# Reshaping a minibinder for a biotin carrier protein

The target was the biotin carboxyl carrier protein subunit of acetyl-CoA carboxylase from a Euryarchaeota archaeon.

Target sequence: MVEDTPYRVEIQDLLHAPTADRDAPGTASTAGRVEVRPPMPGRIVRVAVKPGDRVARHAPLAVLEAMKMQNEIPAPVAGHVREVRVKVGQGVLASDVLVVLEPE

Starting minibinder: SPARARLMYSLHDAYVALARRRGPFYDDLEDDLLEIARRARSPRDALRRARRALRRHGLGRDFRRFRRDFRRVYYA

Structure prediction before any mutation:
Amino acid sequence: MVEDTPYRVEIQDLLHAPTADRDAPGTASTAGRVEVRPPMPGRIVRVAVKPGDRVARHAPLAVLEAMKMQNEIPAPVAGHVREVRVKVGQGVLASDVLVVLEPE
Amino acid sequence: SPARARLMYSLHDAYVALARRRGPFYDDLEDDLLEIARRARSPRDALRRARRALRRHGLGRDFRRFRRDFRRVYYA
Repeated sequence: MVEDTPYRVEIQDLLHAPTADRDAPGTASTAGRVEVRPPMPGRIVRVAVKPGDRVARHAPLAVLEAMKMQNEIPAPVAGHVREVRVKVGQGVLASDVLVVLEPE
Repeated sequence: SPARARLMYSLHDAYVALARRRGPFYDDLEDDLLEIARRARSPRDALRRARRALRRHGLGRDFRRFRRDFRRVYYA
């Protein structure tokens, strides 16, 4: 029996939390900018974008490792990458901005 | 369980904050903390076990801040 089954399900639920309901409050949006934050603390294991890149909604921006599981961080909106504030290997907290997007 | 998840998040948050301050990630310490999260009976028990784990990894001096970070999340 996997004793951490409730834990794994709870983590998956957090990673599957829809962005359509209240994600906008966690993604501070001011005239033409969207700040993308991780859903939880972890280590950046991949950065998939560079400043100037155009991204579609849901495009992968980075991969976060948390609790030994890799979690893709998707673009919440289509737009252009204004800033990338993280590097591979960097530890991030939920309050940290990973990427700043300029919506189309 | 909500209590089990709270322990897990609190230990994980404190661990990432520690790794962020120190620079490197400590995979074996992370493994120890995940096991503590699965088995600890209370937040005090989790911290007691975490102190031992930090000491085993040469990070005993980080325990006071680790505990503060853990408690900030657990008792939020």

Every structure and outcome here was computed, and none was measured in the lab.

## The second helix and the target's Arg43 and Met67

The first mutant combined D27W and L34D, and if I had to sum up the prediction, it would be "far worse". In the binder's second helix, Asp27 had formed a salt bridge with the target's Arg43, and Leu34 had rested against its Met67. Tryptophan removed a complementary charge, while aspartate put a charge beside a greasy side chain. Either could explain why the mutant had no reliable binding position. The starting design remained the current lead.

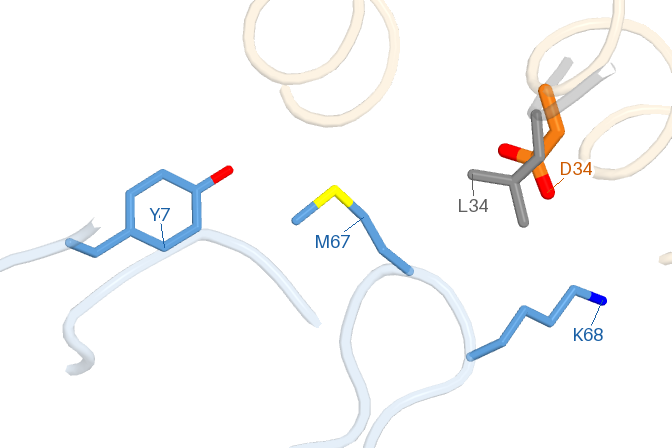
L34D near the target's Tyr7, Met67 and Lys68, with the old side chain in gray, the new one in orange and target residues in blue. Throughout, dashed lines are the polar contacts of just the one model drawn; the discussion ignores those that don't recur across predictions.

## The first helix and the target's Pro41 and Asp96

With H12N, R20K and P24R, binding was likely to be better. The binder's Asn12 kept histidine's hydrogen bond to the backbone of target Pro41 and its contact with Met67, but gave up packing against Pro41 and Ala66. Binder Lys20 preserved arginine's interactions, and Arg24, like the proline before it, found no lasting partner on the target.

The binder also shifted: its Glu30 gained a hydrogen bond to the backbone of target Met67, while its Tyr9 lost touch with that residue. The new seating may have helped, though no single substitution could be credited. All three were carried forward.

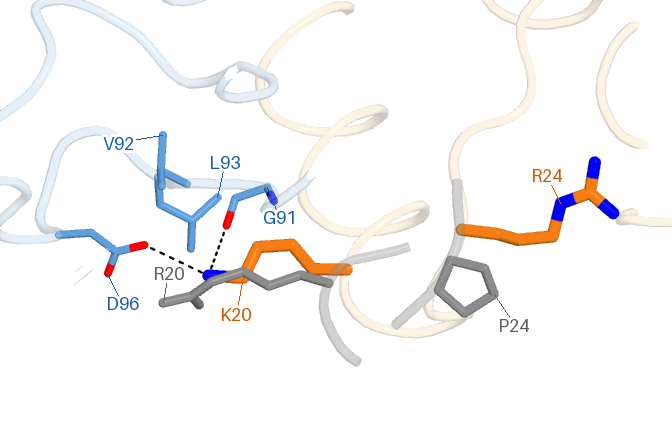
R20K and P24R, shown with the target's Gly91, Leu93 and Asp96.

After K20F, the modelled interface was plausibly far less stable. The binder's Lys20 had hydrogen-bonded to the backbone of target Gly91, lain against Gly91 and Leu93, and formed a salt bridge with Asp96. Lysine offers a greasy stem with a charged tip, and phenylalanine can imitate only the greasy part. That may be why the mutant could not be placed with confidence.

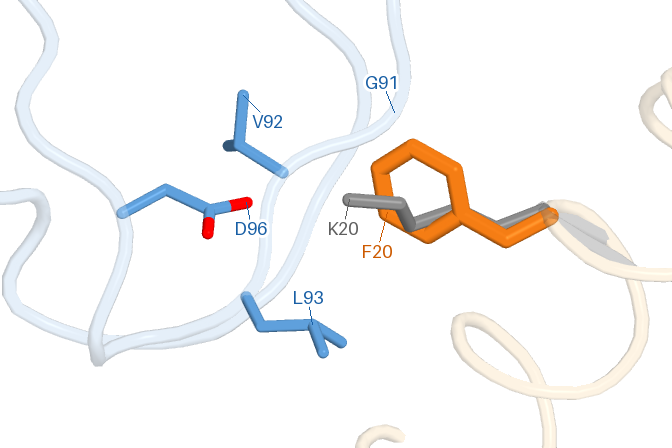
K20F laid onto the earlier pose, beside the target's Gly91, Leu93 and Asp96.

## Around the target's Pro41, Arg43, Met67 and Lys68

L34R was expected to weaken binding. The binder's Arg34 still touched the target's Met67 and Lys68, as leucine had, so the contacts alone did not explain the drop. A positive charge probably made a poor neighbour for a methionine and a lysine.

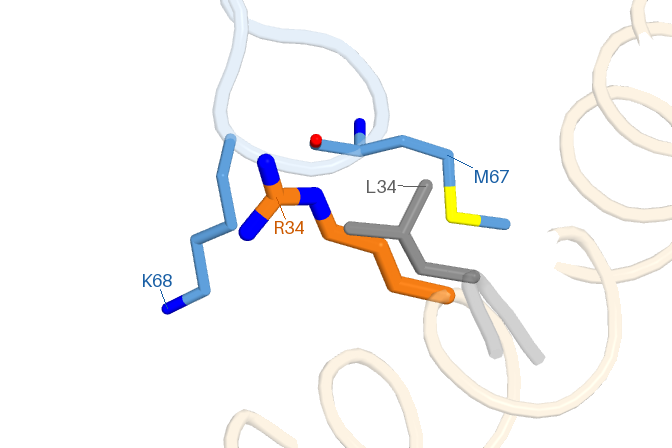
L34R beside the target's Met67 and Lys68.

My summary of the prediction for R4M, V16A and D27E would be "much worse". No convincing complex emerged. The binder's Arg4 had made no steady contact, but its Val16 had covered the target's Pro41 and Gly42, and its Asp27 had paired with target Arg43. Alanine may have left a gap, or the longer glutamate may have misplaced the charge.

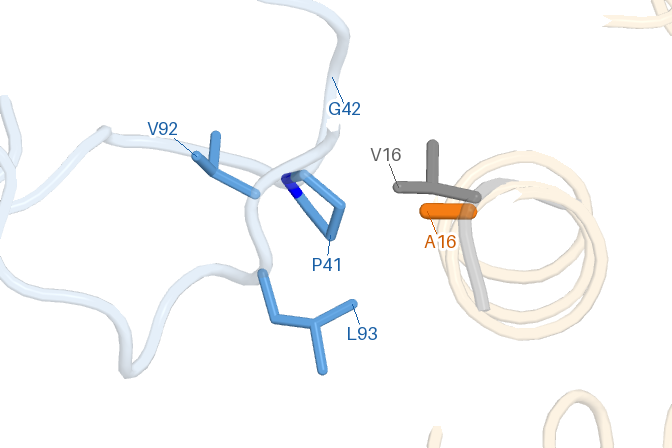
V16A laid onto the earlier pose, with the target's Pro41, Gly42 and Leu93.

With F25L and R38N, binding was likely to be far poorer, and the binder's position became uncertain. Its loop residue Phe25 had leaned on the target's Arg43 and Gly91, whereas its Arg38 had no regular partner. I suspected the lost ring, since a flat aromatic face suits both arginine and the exposed backbone at a glycine. Asparagine could also have weakened the binder's helix.

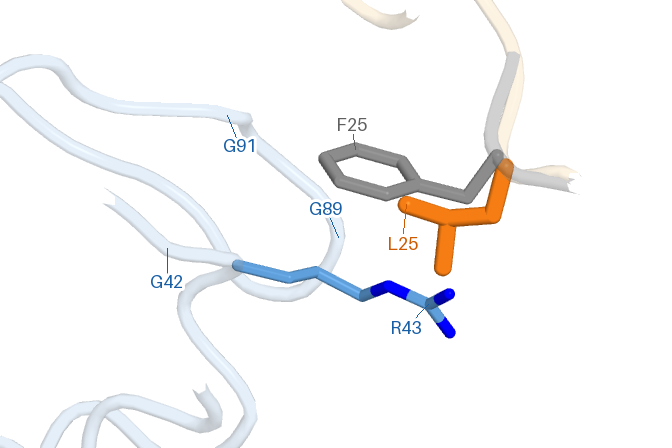
F25L overlaid on the earlier pose, near the target's Arg43 and Gly91.

The predicted interface after E30D was plausibly as stable as before. The binder's shorter Asp30 still touched target Lys68 but lost the hydrogen bond to the Met67 backbone. Meanwhile, binder Tyr9 gained contact with that methionine and binder Leu34 lost it. The hydrogen bond therefore looked dispensable, but with no clear gain, the current lead kept Glu30.

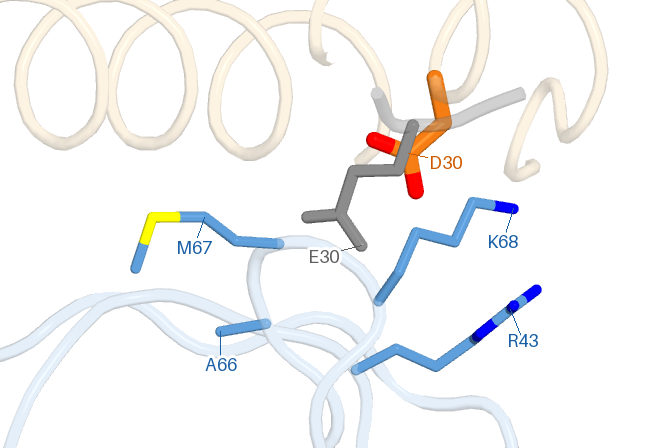
E30D among the target's Arg43, Ala66, Met67 and Lys68.

N12W, E30L and D31R together were expected to weaken binding severely, and they left no credible bound arrangement. The binder's Asn12 and Glu30 had hydrogen-bonded to the target's backbone at Pro41 and Met67, and its Asp31 had formed a salt bridge with target Lys68. Tryptophan may have been too bulky for its site, and Arg31 would have faced that lysine with a like charge.

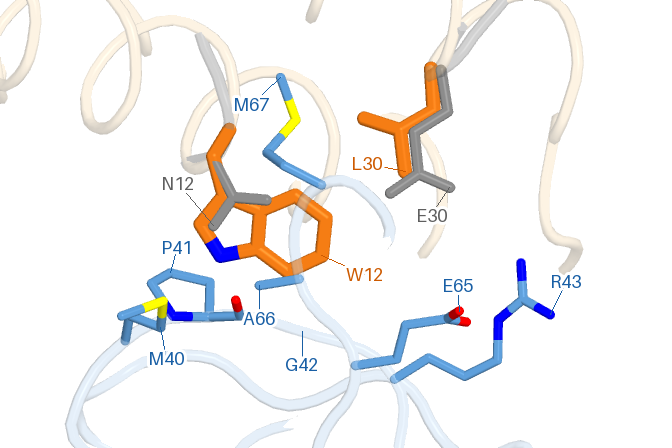
N12W and E30L laid onto the earlier pose, with the target's Pro41, Arg43 and Met67.

In a word, the prediction for L34F was "worse". The binder's Phe34 kept leucine's contact with target Met67 but lost the one with Lys68. Since arginine had also done worse here, the site seemed to prefer leucine's size and shape, and hydrophobicity alone was apparently not enough.

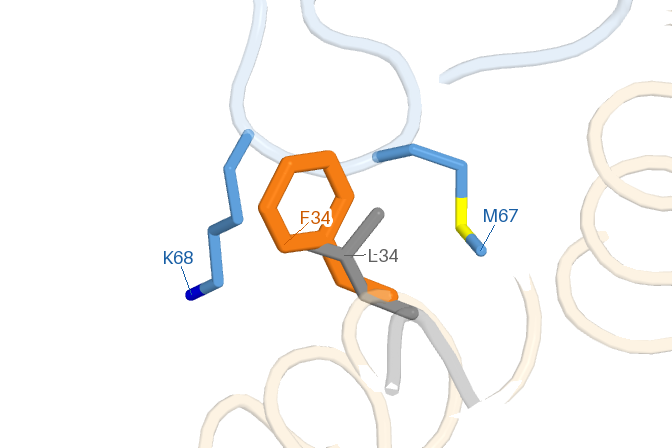
L34F next to the target's Met67 and Lys68.

With V16M, A17R and E30R, binding was likely to be comparable. The binder's Met16 kept valine's contacts with target Pro41 and Gly42 and also reached Leu93. Its Arg17 settled against that same leucine, which alanine had only grazed. Binder Arg30 traded glutamate's interactions with target Met67 and Lys68 for a salt bridge to Glu65. The binder shifted too, and its Tyr9 met target Pro41.

The charge reversal may have been tolerated because an acidic partner lay within reach. Still, the new contacts brought no net advantage, and the current lead stayed as it was.

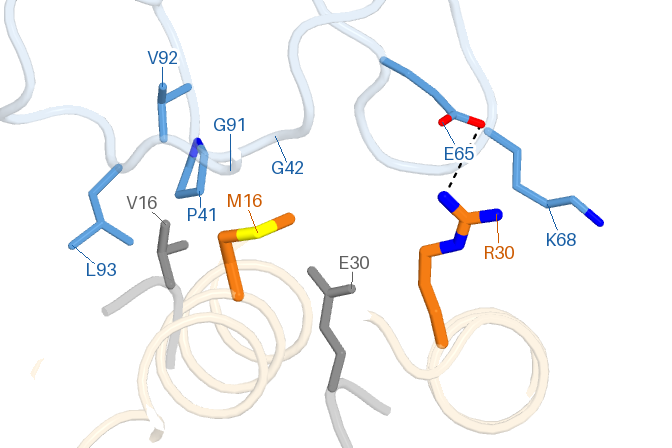
V16M and E30R with the target's Pro41, Glu65, Lys68 and Leu93.

After D13S, V16L and E30D, the computed interface was plausibly much less stable, with no dependable pose. The binder's Asp13 and Val16 had both rested on target Pro41. E30D alone had been neutral, which pointed toward the other substitutions or the combination. Size at position 16 seemed an incomplete explanation, because methionine had fitted, though leucine's branched end may be harder to accommodate.

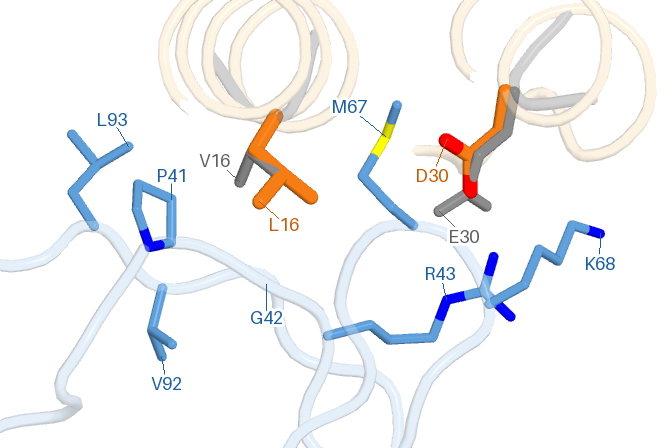
V16L and E30D overlaid on the earlier pose, with the target's Pro41, Gly42, Met67 and Lys68.

For V16I and F25L, I would sum up the prediction as "far worse". The model could not settle on a placement. Isoleucine added bulk where the binder's Val16 had met target Pro41 and Gly42, and leucine removed the ring that had lain against target Arg43 and Gly91. F25L had now appeared in two large losses, which was suggestive, although it was never tried alone.

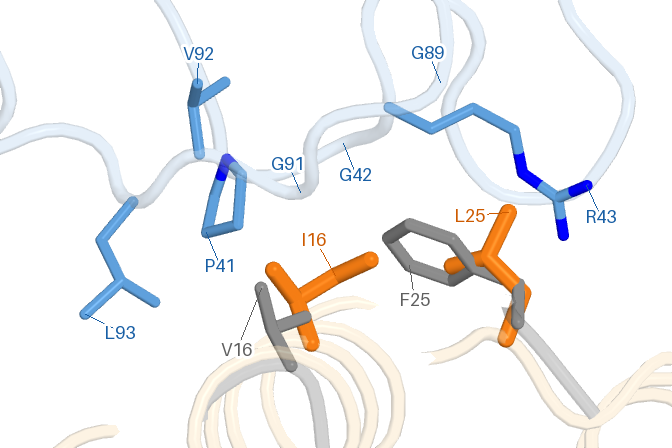
V16I and F25L with the target's Pro41, Gly42, Arg43 and Gly91.

With N12Q and F25P, binding was likely to be much poorer. The binder's Gln12 touched target Pro41 and Met67 but lacked asparagine's hydrogen bond, and its Pro25 made no lasting contact. As the binder shifted, its Asp27 lost the salt bridge to target Arg43, its Glu30 lost the hydrogen bond to Met67, and its Lys20 left Leu93. New packing, of binder Tyr9 against target Pro41 and binder Val16 against target Gly91 and Leu93, apparently could not make up for these losses.

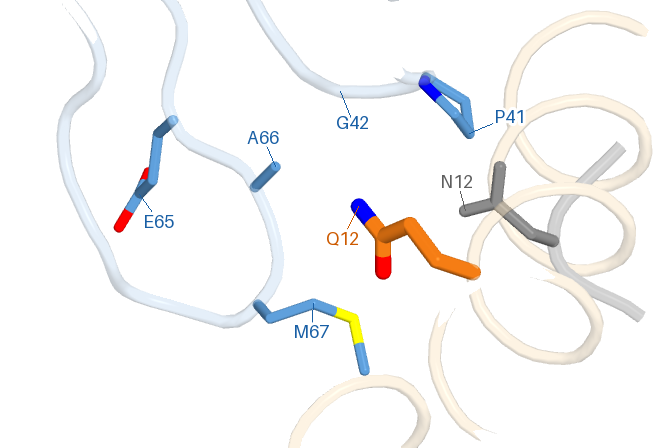
N12Q near the target's Pro41, Ala66 and Met67.

A17E, F25Y and D27S were expected to weaken binding sharply, and they yielded no trustworthy complex. Serine removed the binder's charge opposite target Arg43, tyrosine added a hydroxyl to the ring beside that arginine, and glutamate put an acid near the target's greasy Leu93. Any of these could have contributed, and none was kept.

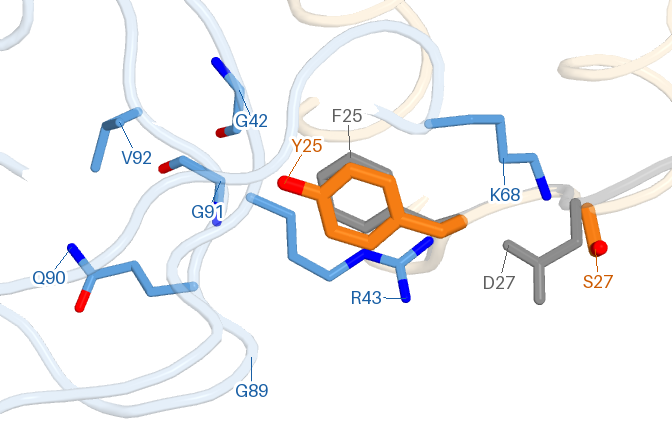
F25Y and D27S laid onto the earlier pose, near the target's Arg43, Lys68 and Gly91.

## The target's N-terminal helix and the loop after it

After E35V and R38L, the modelled interface was plausibly more stable. Neither original binder residue had held on to the target, and Val35 did not either. Leu38, however, lay against Tyr7 and Glu10 near the target's N-terminus. The binder's Met8 also gained contact with target Ile11, while its Tyr9 touched target Leu15 and hydrogen-bonded to that residue's backbone.

A leucine against an aromatic ring offered the more direct explanation, but an indirect effect of Val35 remained possible. Both substitutions joined the current lead.

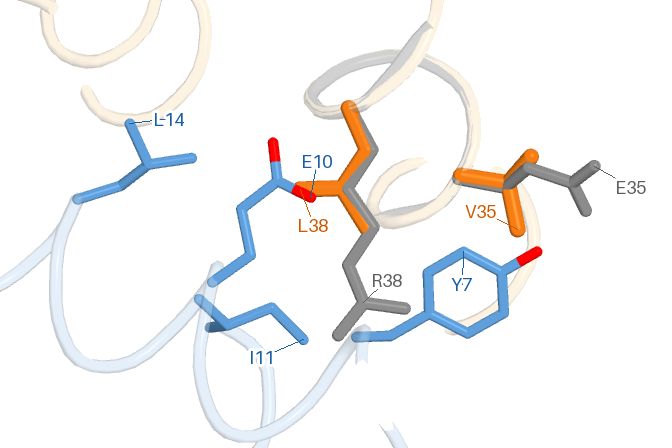
R38L and E35V, with the old binder laid onto the new pose, near the target's Tyr7, Glu10, Ile11 and Leu14.

If I had to give the prediction for D13N one word, it would be "better". The binder's Asn13 rested on target Pro41 just as aspartate had, and the differences appeared elsewhere. Binder Arg6 reached target Pro18. Binder Tyr9 gained the target's His16 and Ala17, while losing its hydrogen bond to Leu15 and a contact with Arg22. Binder Leu38 let go of target Glu10.

Asparagine has nearly aspartate's shape without the charge, so it may have been easier to bury against a nonpolar proline ring. This mutant became the current lead.

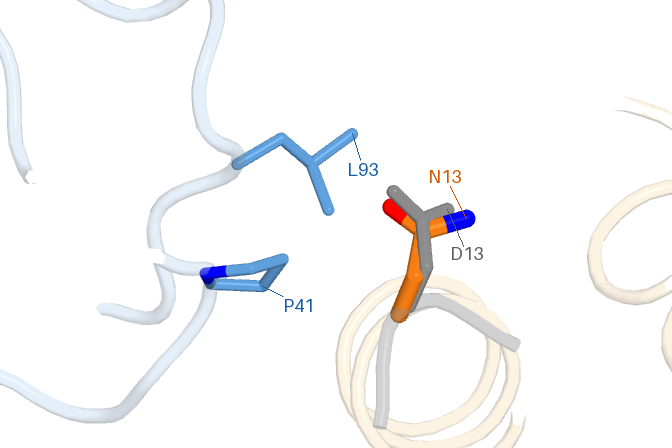
D13N beside the target's Pro41 and Leu93.

With M8F, binding was likely to be poorer. The binder's Met8 had bridged the target's Leu14 and Leu15 and its Met67. Phe8 kept the methionine but exchanged the leucines for target Ile11. The binder's Arg6 also lost target Pro18, and its Tyr9 lost His16 and Ala17. A rigid ring probably fitted between these surfaces less well than a flexible chain, and Met8 stayed.

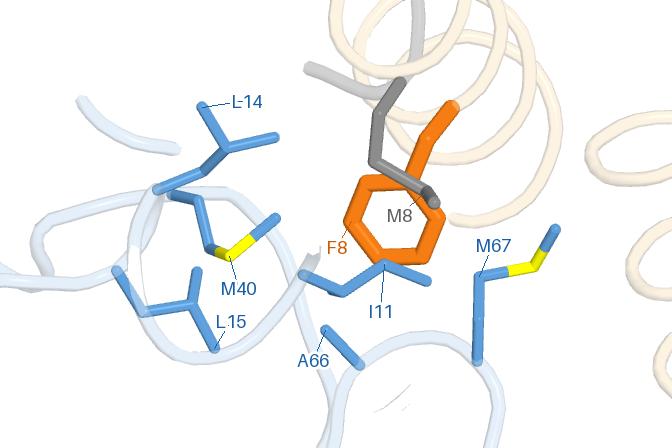
M8F among the target's Ile11, Leu14, Leu15 and Met67.

After M8Q and Y9F, the predicted interface was plausibly less stable. The binder's Tyr9 had spanned the target's Leu15 through Pro18 as well as Met40 and Pro41, whereas Phe9 and Gln8 each touched only target Met67. The binder shifted and its Leu34 gained target Lys68, but its Arg4, Arg6 and Asn12 lost the target's Leu14, Pro18 and Leu15, respectively. Either a polar glutamine beside leucines or the missing tyrosine hydroxyl could have loosened this region. Neither was carried forward.

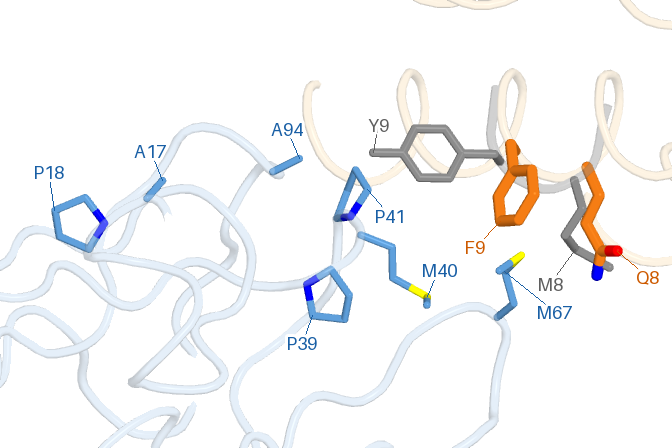
Y9F and M8Q with the target's Ala17, Pro18, Met40, Pro41 and Met67.

## The whole interface

The best design carried H12N, D13N, R20K, P24R, E35V and R38L. It was predicted to bind far better than the starting design, and its interface was modelled with confidence.

Final minibinder: SPARARLMYSLNNAYVALAKRRGRFYDDLEDDLLVIALRARSPRDALRRARRALRRHGLGRDFRRFRRDFRRVYYA

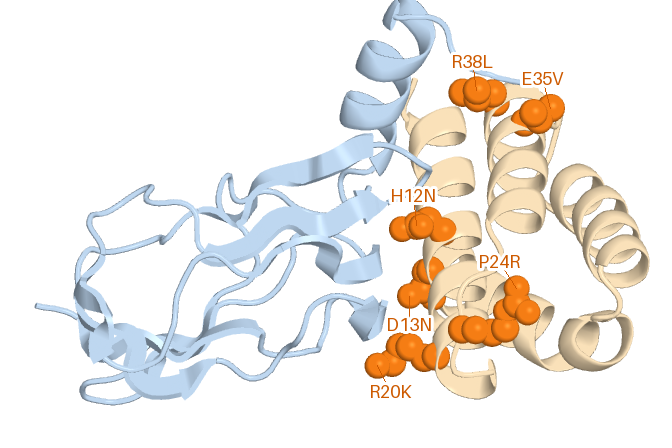
The final complex, with the target in pale blue, the binder in pale orange and side chains that differ from the start as orange spheres.

On the binder's first helix, the predictions favored flexible, nonpolar Met8 against the target's Leu14, Leu15 and Met67, with Tyr9 spread across the neighbouring loops. Around target Pro41, they favored a compact hydrogen-bond donor at binder position 12, a neutral amide at 13 and a hydrophobic residue such as valine at 16. Position 20 suited a long, positive side chain that could reach the target's Gly91 backbone and Asp96.

In the binder's loop and second helix, the favored pattern was Phe25 and Asp27 against target Arg43, Asp31 opposite target Lys68, Leu34 on target Met67 and Leu38 on target Tyr7. Position 30 was more forgiving.

The single substitutions argued against phenylalanine at binder positions 8, 20 and 34, and against arginine at 34. Replacing Phe25, Asp27 or Asp31 always accompanied a large predicted loss, although only ever alongside other changes. Overall, the predictions favored keeping those charge pairs and closely fitting side chains while extending nonpolar contact toward the target's N-terminal helix.